# Nanobody variants against a Corynebacterium helix-turn-helix regulator

The target was a helix-turn-helix transcriptional regulator from Corynebacterium.

Target sequence: MNTLYSPGAIPVFELRHRVRLAREHASLSQGELAEASGLSRPGIAKIEQGSTKPRRTTLLLIALATGVDSYWLETGESPKTNAFRAPHPPDEHTS

Starting nanobody, numbered sequentially along the chain: EVQLVESGGGLVQAGGSLGLSCSASGLISSIRVYGWYRQAPGKQREFVARIYSSGKALYADTVKGRFTISRDNAKNTVYLQMNSLKPEDTAVYYCSSLDGSAAEYWGQGTLVTVSS

Computed backbone of the complex, before any changes:
Amino acid sequence: MNTLYSPGAIPVFELRHRVRLAREHASLSQGELAEASGLSRPGIAKIEQGSTKPRRTTLLLIALATGVDSYWLETGESPKTNAFRAPHPPDEHTS
Amino acid sequence: EVQLVESGGGLVQAGGSLGLSCSASGLISSIRVYGWYRQAPGKQREFVARIYSSGKALYADTVKGRFTISRDNAKNTVYLQMNSLKPEDTAVYYCSSLDGSAAEYWGQGTLVTVSS
Repeated sequence: MNTLYSPGAIPVFELRHRVRLAREHASLSQGELAEASGLSRPGIAKIEQGSTKPRRTTLLLIALATGVDSYWLETGESPKTNAFRAPHPPDEHTS
Repeated sequence: EVQLVESGGGLVQAGGSLGLSCSASGLISSIRVYGWYRQAPGKQREFVARIYSSGKALYADTVKGRFTISRDNAKNTVYLQMNSLKPEDTAVYYCSSLDGSAAEYWGQGTLVTVSS
């Protein structure tokens, strides 16, 4: 018995899609993400539209503000260290 | 610079309640997000709750409905009210803050022990 299946292209999530997903994961409007990250609301909108390529520091601000993994946000890949943030003594770098 | 100091940790019986507080000092007007994290012995640090400047709060699924994060801007203090505590909630609890330049600040931690 055949399963219903149609072969086709498999789109890849672009950075703009992952930024929106991070924001929606945190249940934030673009304005709320702007306030939480220190970025401008128009800047976030341009990133989500794909009209601006954000710098790595901008992506780090978004990741920290939304609580998503920064490696995944930047690359679209799961972290290869197999975890959320590693346990660490208080340290600005790890959180 | 921001300094964070947690207090309120201690020993409590299962089913009980405990309130944590975290006092912030320094450039507190730059803080965008406060959070609470916890780390049990031998485990990775995990997210508990965060509160945004809008007042919106986000919780880990494991604490939703039992824990409440709040902030008092006049006292520069963030709180974590923990109700219906379970032995699994035993951990060192850390207050955190994030400013608008990606600087993160952490408190020293306060131990919460929930006995059965």

All structures and binding effects described here were computed, and none was measured.

## Y52H/D99E/Y105W

Y52H shrank a CDR2 tyrosine that lay against target Leu28 and Ala36 and hydrogen-bonded to the Ala65 backbone. In CDR3, D99E lengthened an aspartate grazing target Leu61, and Y105W enlarged a residue with no steady contact.

Predicted affinity decreased sharply, and the starting design remained the template. The variant could not be placed reliably. Histidine may have been too short and polar to replace the tyrosine, though the other mutations could have contributed.

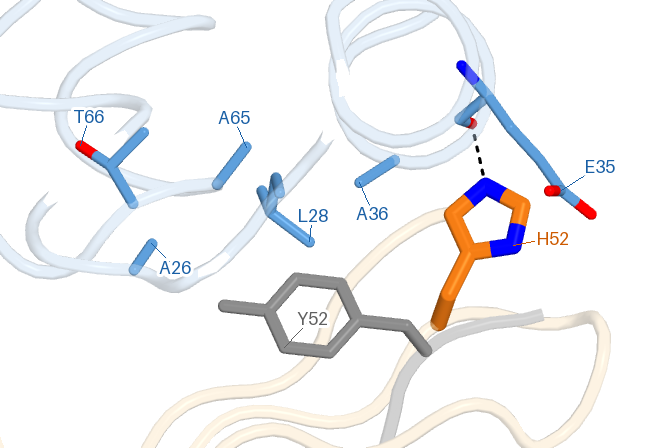
Y52H near target Leu28, Ala36 and Ala65, with the old side chain gray, the new one orange and target residues blue. Each close-up shows one of several predicted models, with close polar atoms joined by dashes; the text counts only contacts that most of the models share.

## S53T/L98Y/G100S

Binder Ser53 hydrogen-bonded to target Glu35. In CDR3, Leu98 rested on target Leu64 and Ala65, while Gly100 brushed target Ser37, Gly38 and Leu61.

The modelled interaction became much stronger, and this variant became the template. Binder Tyr98 kept the leucine's contacts, added target Leu61 and hydrogen-bonded to the Ala36 backbone. The pose shifted, binder Thr53 only grazed target Glu35, and binder Arg50 lost its bond to the target's Leu64 backbone. Broader coverage of the hydrophobic helix by an aromatic ring probably outweighed those losses, although no mutation was tested alone.

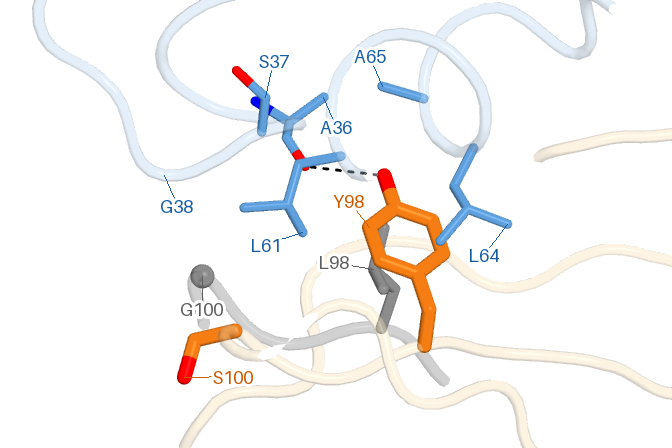
L98Y and G100S beside target Ala36, Leu61, Leu64 and Ala65.

## D99T/A102V/Y105R

A102V enlarged a CDR3 alanine seated against target Leu60 and Leu61. D99T removed a charge at the edge of target Leu61, and Y105R added one where there was no lasting contact.

By the score, the variant was far inferior to the template. No dependable binding geometry emerged. Valine may have crowded the target leucines, or the altered charges may have disturbed the loop.

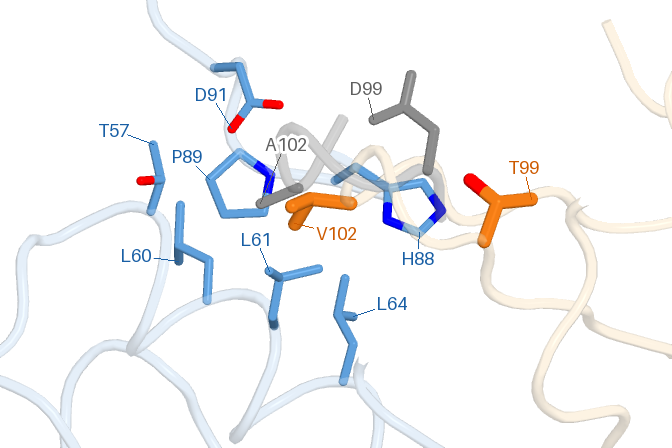
A102V and D99T with target Thr57, Leu60, Leu61 and Leu64.

## I28T/L58N/Y98L/D99S

Y98L removed the ring bridging target Ala36 and the Leu61, Leu64 and Ala65 patch. Binder Leu58 touched target Ala26, binder Asp99 grazed target Leu61, and binder Ile28 had no steady partner.

A large decrease in predicted affinity followed. Binder Asn58 bonded to the target's Ala26 backbone, and framework Trp106 reached target Pro89. However, binder Leu98 covered only target Leu64 and Ala65, and binder Arg32 lost its hold on target Glu35 and Gly38. The losses at these two positions plausibly dominated.

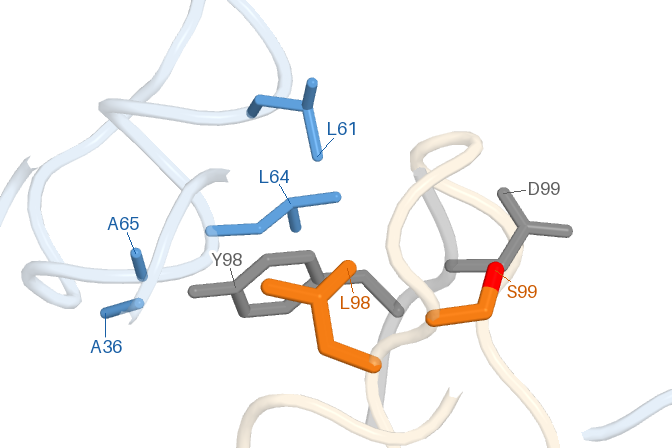
Y98L and D99S facing target Ala36, Leu61, Leu64 and Ala65.

## R32G/R50S/Y52T/S100A

Four binder side chains were shortened. Arg32 bonded to the target's Glu35 backbone and touched Gly38, while Tyr52 engaged target Leu28, Ala36 and Ala65. Arg50 skimmed target residues Leu64 to Gly67, and Ser100 grazed target Leu61.

The modelled interaction weakened greatly, leaving no trustworthy pose. Trimming CDR1 and CDR2 together probably removed too much contact surface.

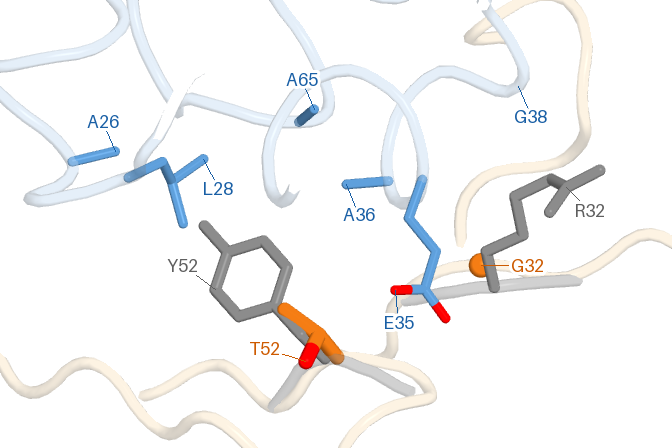
Y52T and R32G overlaid on the template's pose, near target Leu28, Glu35, Ala36 and Gly38.

## L58N/Y98L/S100G/E104Q

Binder Leu58 lay on target Ala26. In CDR3, Tyr98 spanned target Ala36, Leu61, Leu64 and Ala65, Ser100 brushed target Leu61, and Glu104 leaned on target Leu64.

This combination was inferior by the score. In a shifted pose, binder Asn58 added a bond to the target's Ala26 backbone, and binder Gln104 stayed on target Leu64. Binder Leu98 missed target Ala36 and Leu61, which was the likeliest cost.

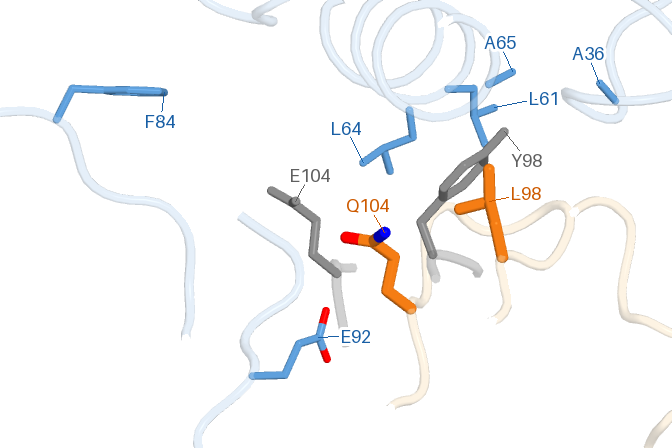
Y98L and E104Q alongside target Ala36, Leu61, Leu64 and Ala65.

## V33I/K56R/Y98L

K56R replaced a CDR2 lysine that formed a salt bridge with target Glu32, bonded to the Ser27 backbone and touched Leu28. V33I enlarged a CDR1 contact with target Ala36, and Y98L took the ring off the target's leucine patch.

Predicted affinity fell steeply, and the nanobody's placement became uncertain. Arginine preserved the charge, but its broad guanidinium group may have fitted the lysine's site poorly, compounding the loss of the ring.

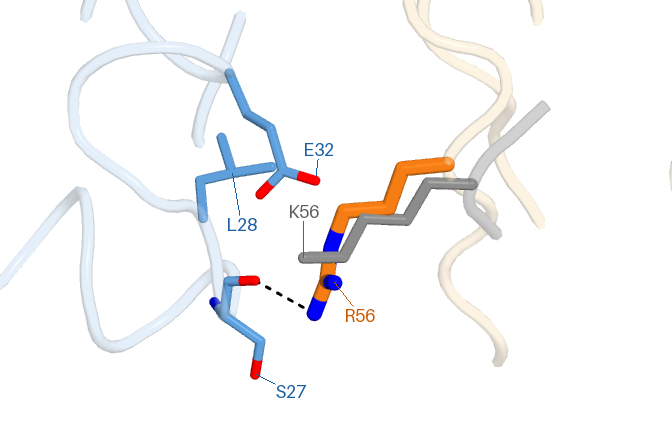
K56R with target Ser27, Leu28 and Glu32.

## Y52L/T53N/L58I/S100K

Y52L replaced the tyrosine contacting target Leu28, Ala36 and Ala65. Binder Leu58 rested on target Ala26, while binder Thr53 and Ser100 lightly touched target Glu35 and Leu61, respectively.

The modelled interaction got weaker. The pose moved, putting binder Leu52 against target Glu32 and Glu35, and binder Ile58 against target Leu28. Binder Asn53 and Ser54 hydrogen-bonded to target Glu35, whereas binder Arg32 lost its bond there and Lys100 stayed peripheral. The new polar contacts apparently did not repay the loss of the tyrosine's packing and backbone bond.

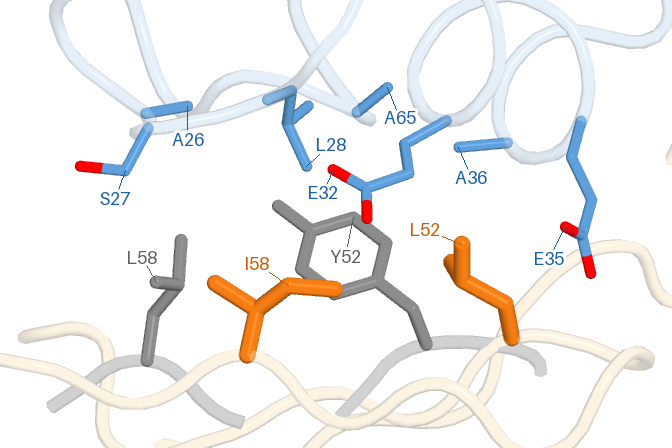
Y52L and L58I among target Ala26, Leu28, Glu32, Glu35 and Ala36.

## I28T/T53S/L58Q/Y98L

T53S and Y98L restored starting residues, one at the fringe of target Glu35 and the other between target Ala36 and the leucine patch. L58Q changed the contact with target Ala26, while I28T lay outside the steady interface.

The score rated this variant far inferior, and its contacts could not be assigned with confidence. Losing the aromatic ring was again a plausible cause.

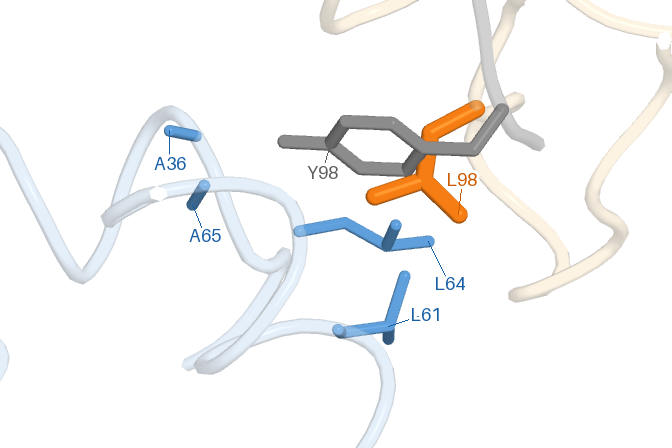
Y98L opposite target Ala36, Leu61, Leu64 and Ala65.

## R32K/Y52L/S100Y/E104R

Binder Arg32 held target Glu35 and Gly38, and binder Tyr52 held target Leu28, Ala36 and Ala65. In CDR3, Ser100 skimmed target Leu61 and Glu104 touched target Leu64.

Predicted affinity decreased. With the pose displaced, binder Lys32 and Leu52 made only glancing contacts. Binder Tyr100 bonded to the target's Glu35 backbone and covered Ser37 and Gly38, while binder Arg104 remained on target Leu64. The new tyrosine seemed to assume the role of binder Arg32, but that of Tyr52 went largely unfilled.

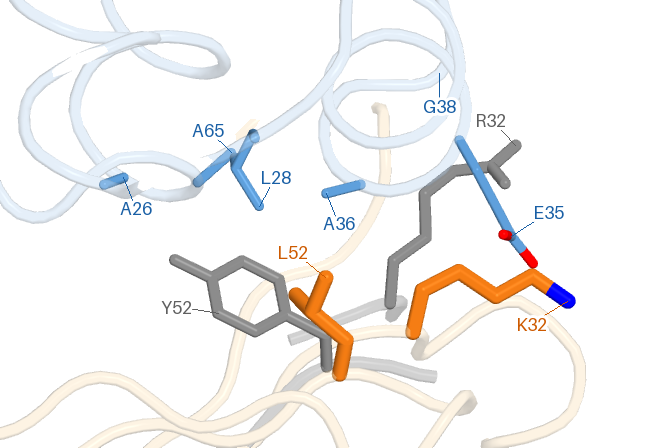
Y52L and R32K near target Leu28, Glu35, Ala36 and Gly38.

## V33I/K56R/Y98L/A103S

A103S altered a CDR3 residue with no regular target contact. It accompanied changes to binder Val33, on target Ala36; binder Lys56, on target Ser27, Leu28 and Glu32; and binder Tyr98, on target Ala36 and the leucine patch.

The result was a much weaker modelled interaction with no settled orientation. Serine evidently could not rescue the other three mutations, which had fared similarly without it.

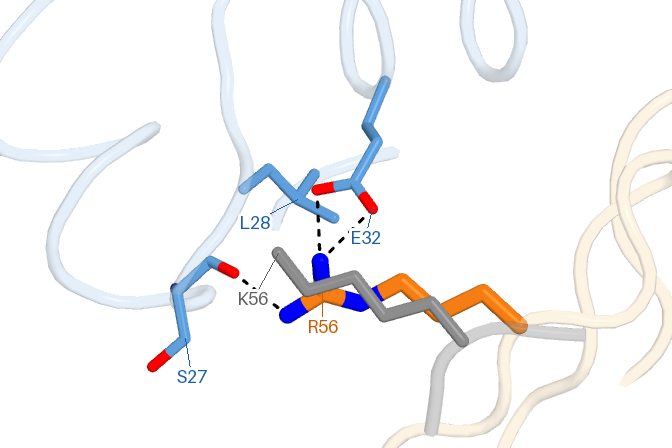
K56R next to target Ser27, Leu28 and Glu32.

## L58N/Y98F/A103N/E104Q

Y98F removed the hydroxyl from the tyrosine that bonded to the target's Ala36 backbone and covered Leu61, Leu64 and Ala65. Binder Leu58 and Glu104 touched target Ala26 and Leu64, respectively, and binder Ala103 had no steady partner.

Predicted affinity increased, and all four mutations entered the template. Binder Phe98 kept the three hydrophobic contacts without the hydrogen bond, suggesting that the ring mattered more than the hydroxyl. Binder Asn58 both touched target Ala26 and bonded to its backbone, a possible source of the gain. Binder Gln104 stayed on target Leu64, and binder Asn103 remained unengaged. L58N/E104Q had earlier appeared in an inferior variant with leucine at position 98, so that pair alone did not ensure improvement.

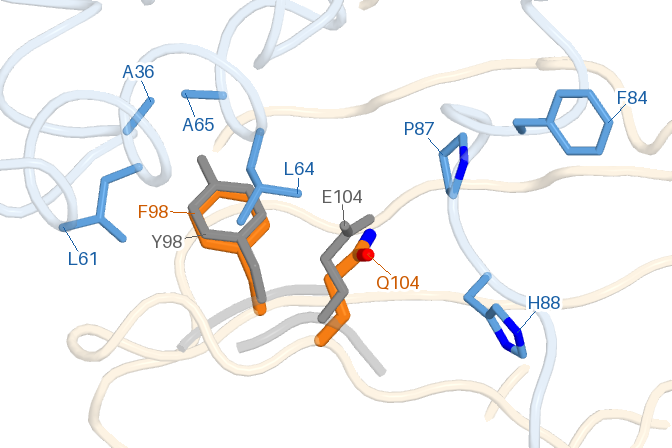
Y98F and E104Q with target Ala36, Leu61, Leu64 and Ala65.

## R50K/S100N/A102N

A102N put an amide where alanine met target Leu60 and Leu61. R50K and S100N changed residues in faint contact with target Leu64 to Gly67 and with target Leu61, respectively.

Against the new template, the variant was far inferior by the score. No reliable complex was predicted. A larger, polar side chain probably suited the two leucines poorly, though binder Arg50 may have mattered more than its light contacts implied.

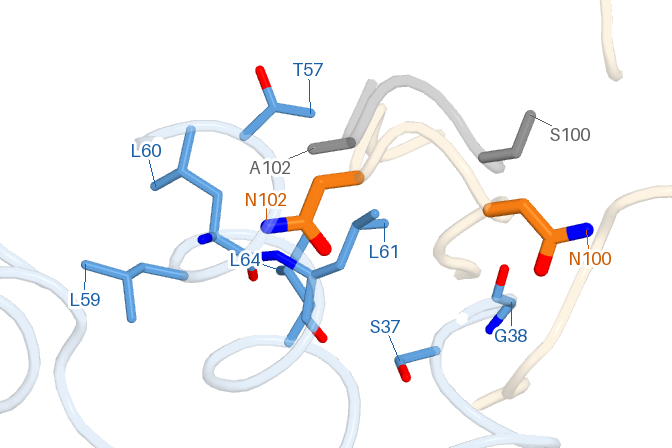
A102N and S100N superimposed on the template's pose, beside target Leu60, Leu61 and Leu64.

## V33I/F98L/Q104E

Binder Val33 sat on target Ala36, and binder Phe98 covered target Leu61, Leu64 and Ala65. Q104E returned a charge to the contact with target Leu64.

The modelled interaction became far weaker. Yet binder Leu98 and Glu104 kept the same partners, and binder Ile33 added target Ala65, so the contacts did not explain the result. Leucine may have filled the patch less snugly than a flat ring.

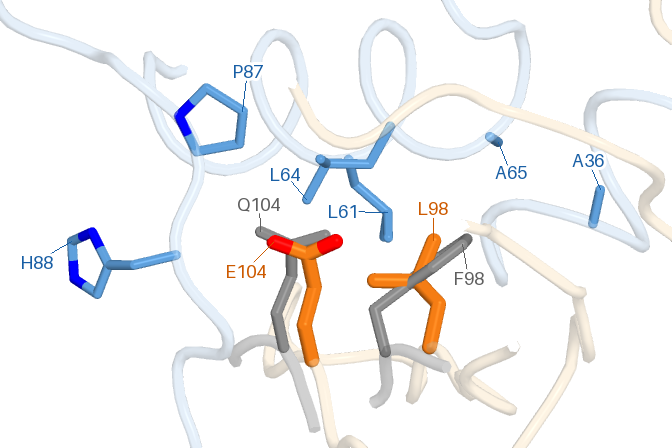
F98L and Q104E facing target Leu61, Leu64 and Ala65.

## T53S/K56R/F98L/Q104E

In CDR2, Thr53 grazed target Glu35, and Lys56 linked target Glu32 with the Ser27 backbone. In CDR3, Phe98 and Gln104 lay on the target's leucine patch.

Predicted affinity dropped heavily, and no clear pose remained. Because F98L/Q104E had retained a pose in the preceding variant, suspicion for that loss fell on CDR2, particularly K56R.

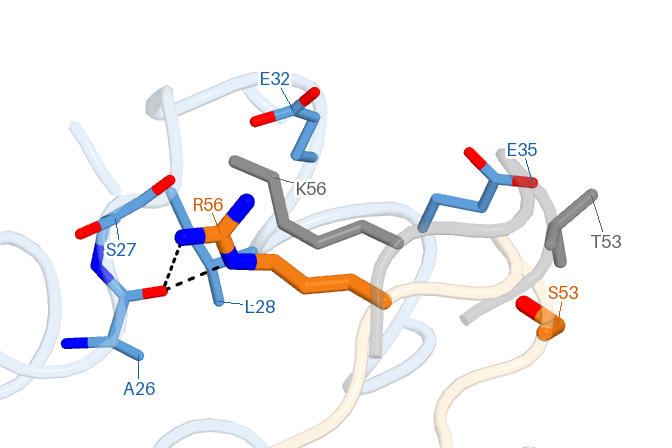
K56R and T53S near target Ser27, Glu32 and Glu35.

## Y52R/K56Y/D99E/S101R

Y52R introduced a charge where tyrosine met target Leu28, Ala36 and Ala65, while K56Y removed the lysine paired with target Glu32 and Ser27. Binder Asp99 and Ser101 only brushed target Leu61 and Thr57, respectively.

By the score, this variant was greatly inferior, and its position was unresolved. Both CDR2 changes looked mismatched: arginine would face a nonpolar surface, and tyrosine could not form the salt bridge.

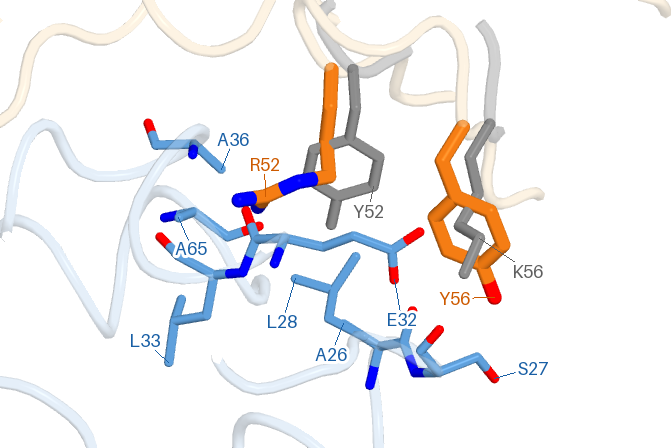
Y52R and K56Y laid onto the template's pose, with target Ser27, Leu28, Glu32 and Ala36.

## V33I/T53S/N58Q/F98L

N58Q lengthened the amide bonded to the target's Ala26 backbone. Binder Val33 touched target Ala36, binder Thr53 skimmed target Glu35, and binder Phe98 covered target Leu61, Leu64 and Ala65.

There was a large decrease in predicted affinity. Every replacement kept its predecessor's partners, and binder Ile33 also reached target Ala65, leaving no evident cause among the contacts. V33I/F98L had behaved similarly before, hinting at a poorer fit at one or both positions.

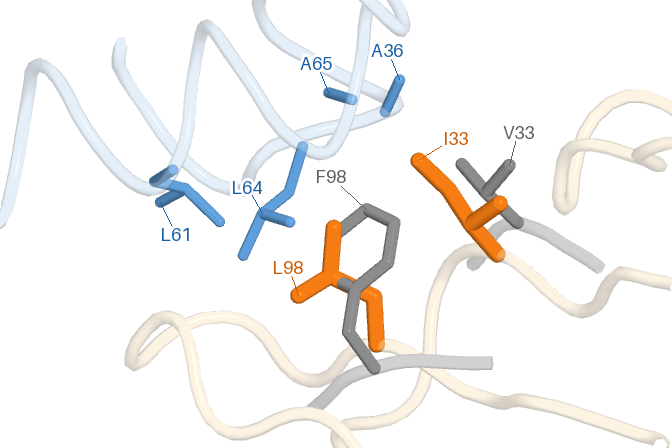
F98L and V33I around target Ala36, Leu61, Leu64 and Ala65.

## Y52F/K56R/A102L

Y52F removed the hydroxyl from the tyrosine that lay on target Leu28 and Ala36 and bonded to the Ala65 backbone. Binder Lys56 engaged target Ser27 and Glu32, and binder Ala102 abutted target Leu60 and Leu61.

The modelled interaction weakened severely, with no credible placement. A missing hydrogen bond, a distorted salt bridge and crowding by the new leucine were all possible causes that could not be separated.

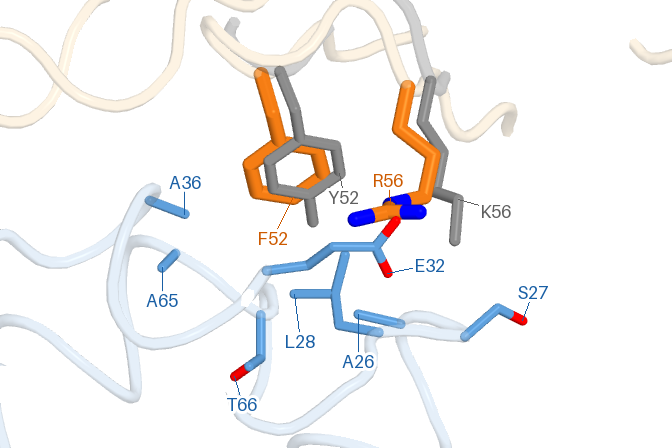
Y52F and K56R overlaid on the template's pose, near target Ser27, Leu28, Glu32 and Ala65.

## The combined design: S53T/L58N/L98F/G100S/A103N/E104Q

The best design overall was the L58N/Y98F/A103N/E104Q variant, which also carried S53T/G100S forward. It was far superior to the starting nanobody by the score, and its interface was predicted with confidence.

Final sequence: EVQLVESGGGLVQAGGSLGLSCSASGLISSIRVYGWYRQAPGKQREFVARIYTSGKANYADTVKGRFTISRDNAKNTVYLQMNSLKPEDTAVYYCSSFDSSANQYWGQGTLVTVSS

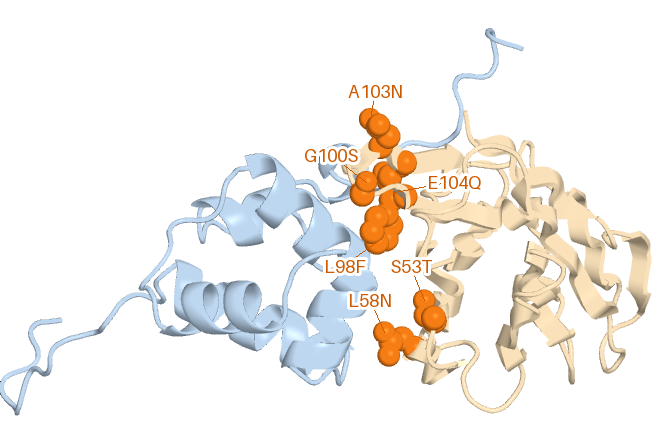
The whole final complex, with the target pale blue, the binder pale orange and side chains differing from the start as orange spheres.

## What the predictions favored

The target's helical patch of Leu60, Leu61, Leu64 and Ala65 was best matched by an aromatic ring at binder position 98 and a small alanine at 102, with binder Gln104 alongside. Both phenylalanine and tyrosine served at 98, so a hydrogen bond there appeared dispensable.

In CDR2, the predictions favored Tyr52, to cover target Leu28 and Ala36 while bonding to the Ala65 backbone, and Lys56, to join target Glu32 and the Ser27 backbone. Binder Asn58 and Arg32 supplied further bonds to the target backbone at Ala26 and Glu35, and binder Val33 gave a compact contact with target Ala36. Framework Arg45 and Trp106 engaged the target's Pro87 to Pro89 loop but were never varied.

The changes to avoid, as far as the predictions showed, were returning to leucine at binder position 98, enlarging binder Val33 or Ala102, and replacing binder Tyr52 or Lys56, even conservatively. Variants altering binder Arg32, Arg50 or Asp99 also always lost predicted affinity. Since mutations came in groups, each preference remained an inference, but together they favored close aromatic packing flanked by hydrogen bonds to the target backbone and a lysine salt bridge.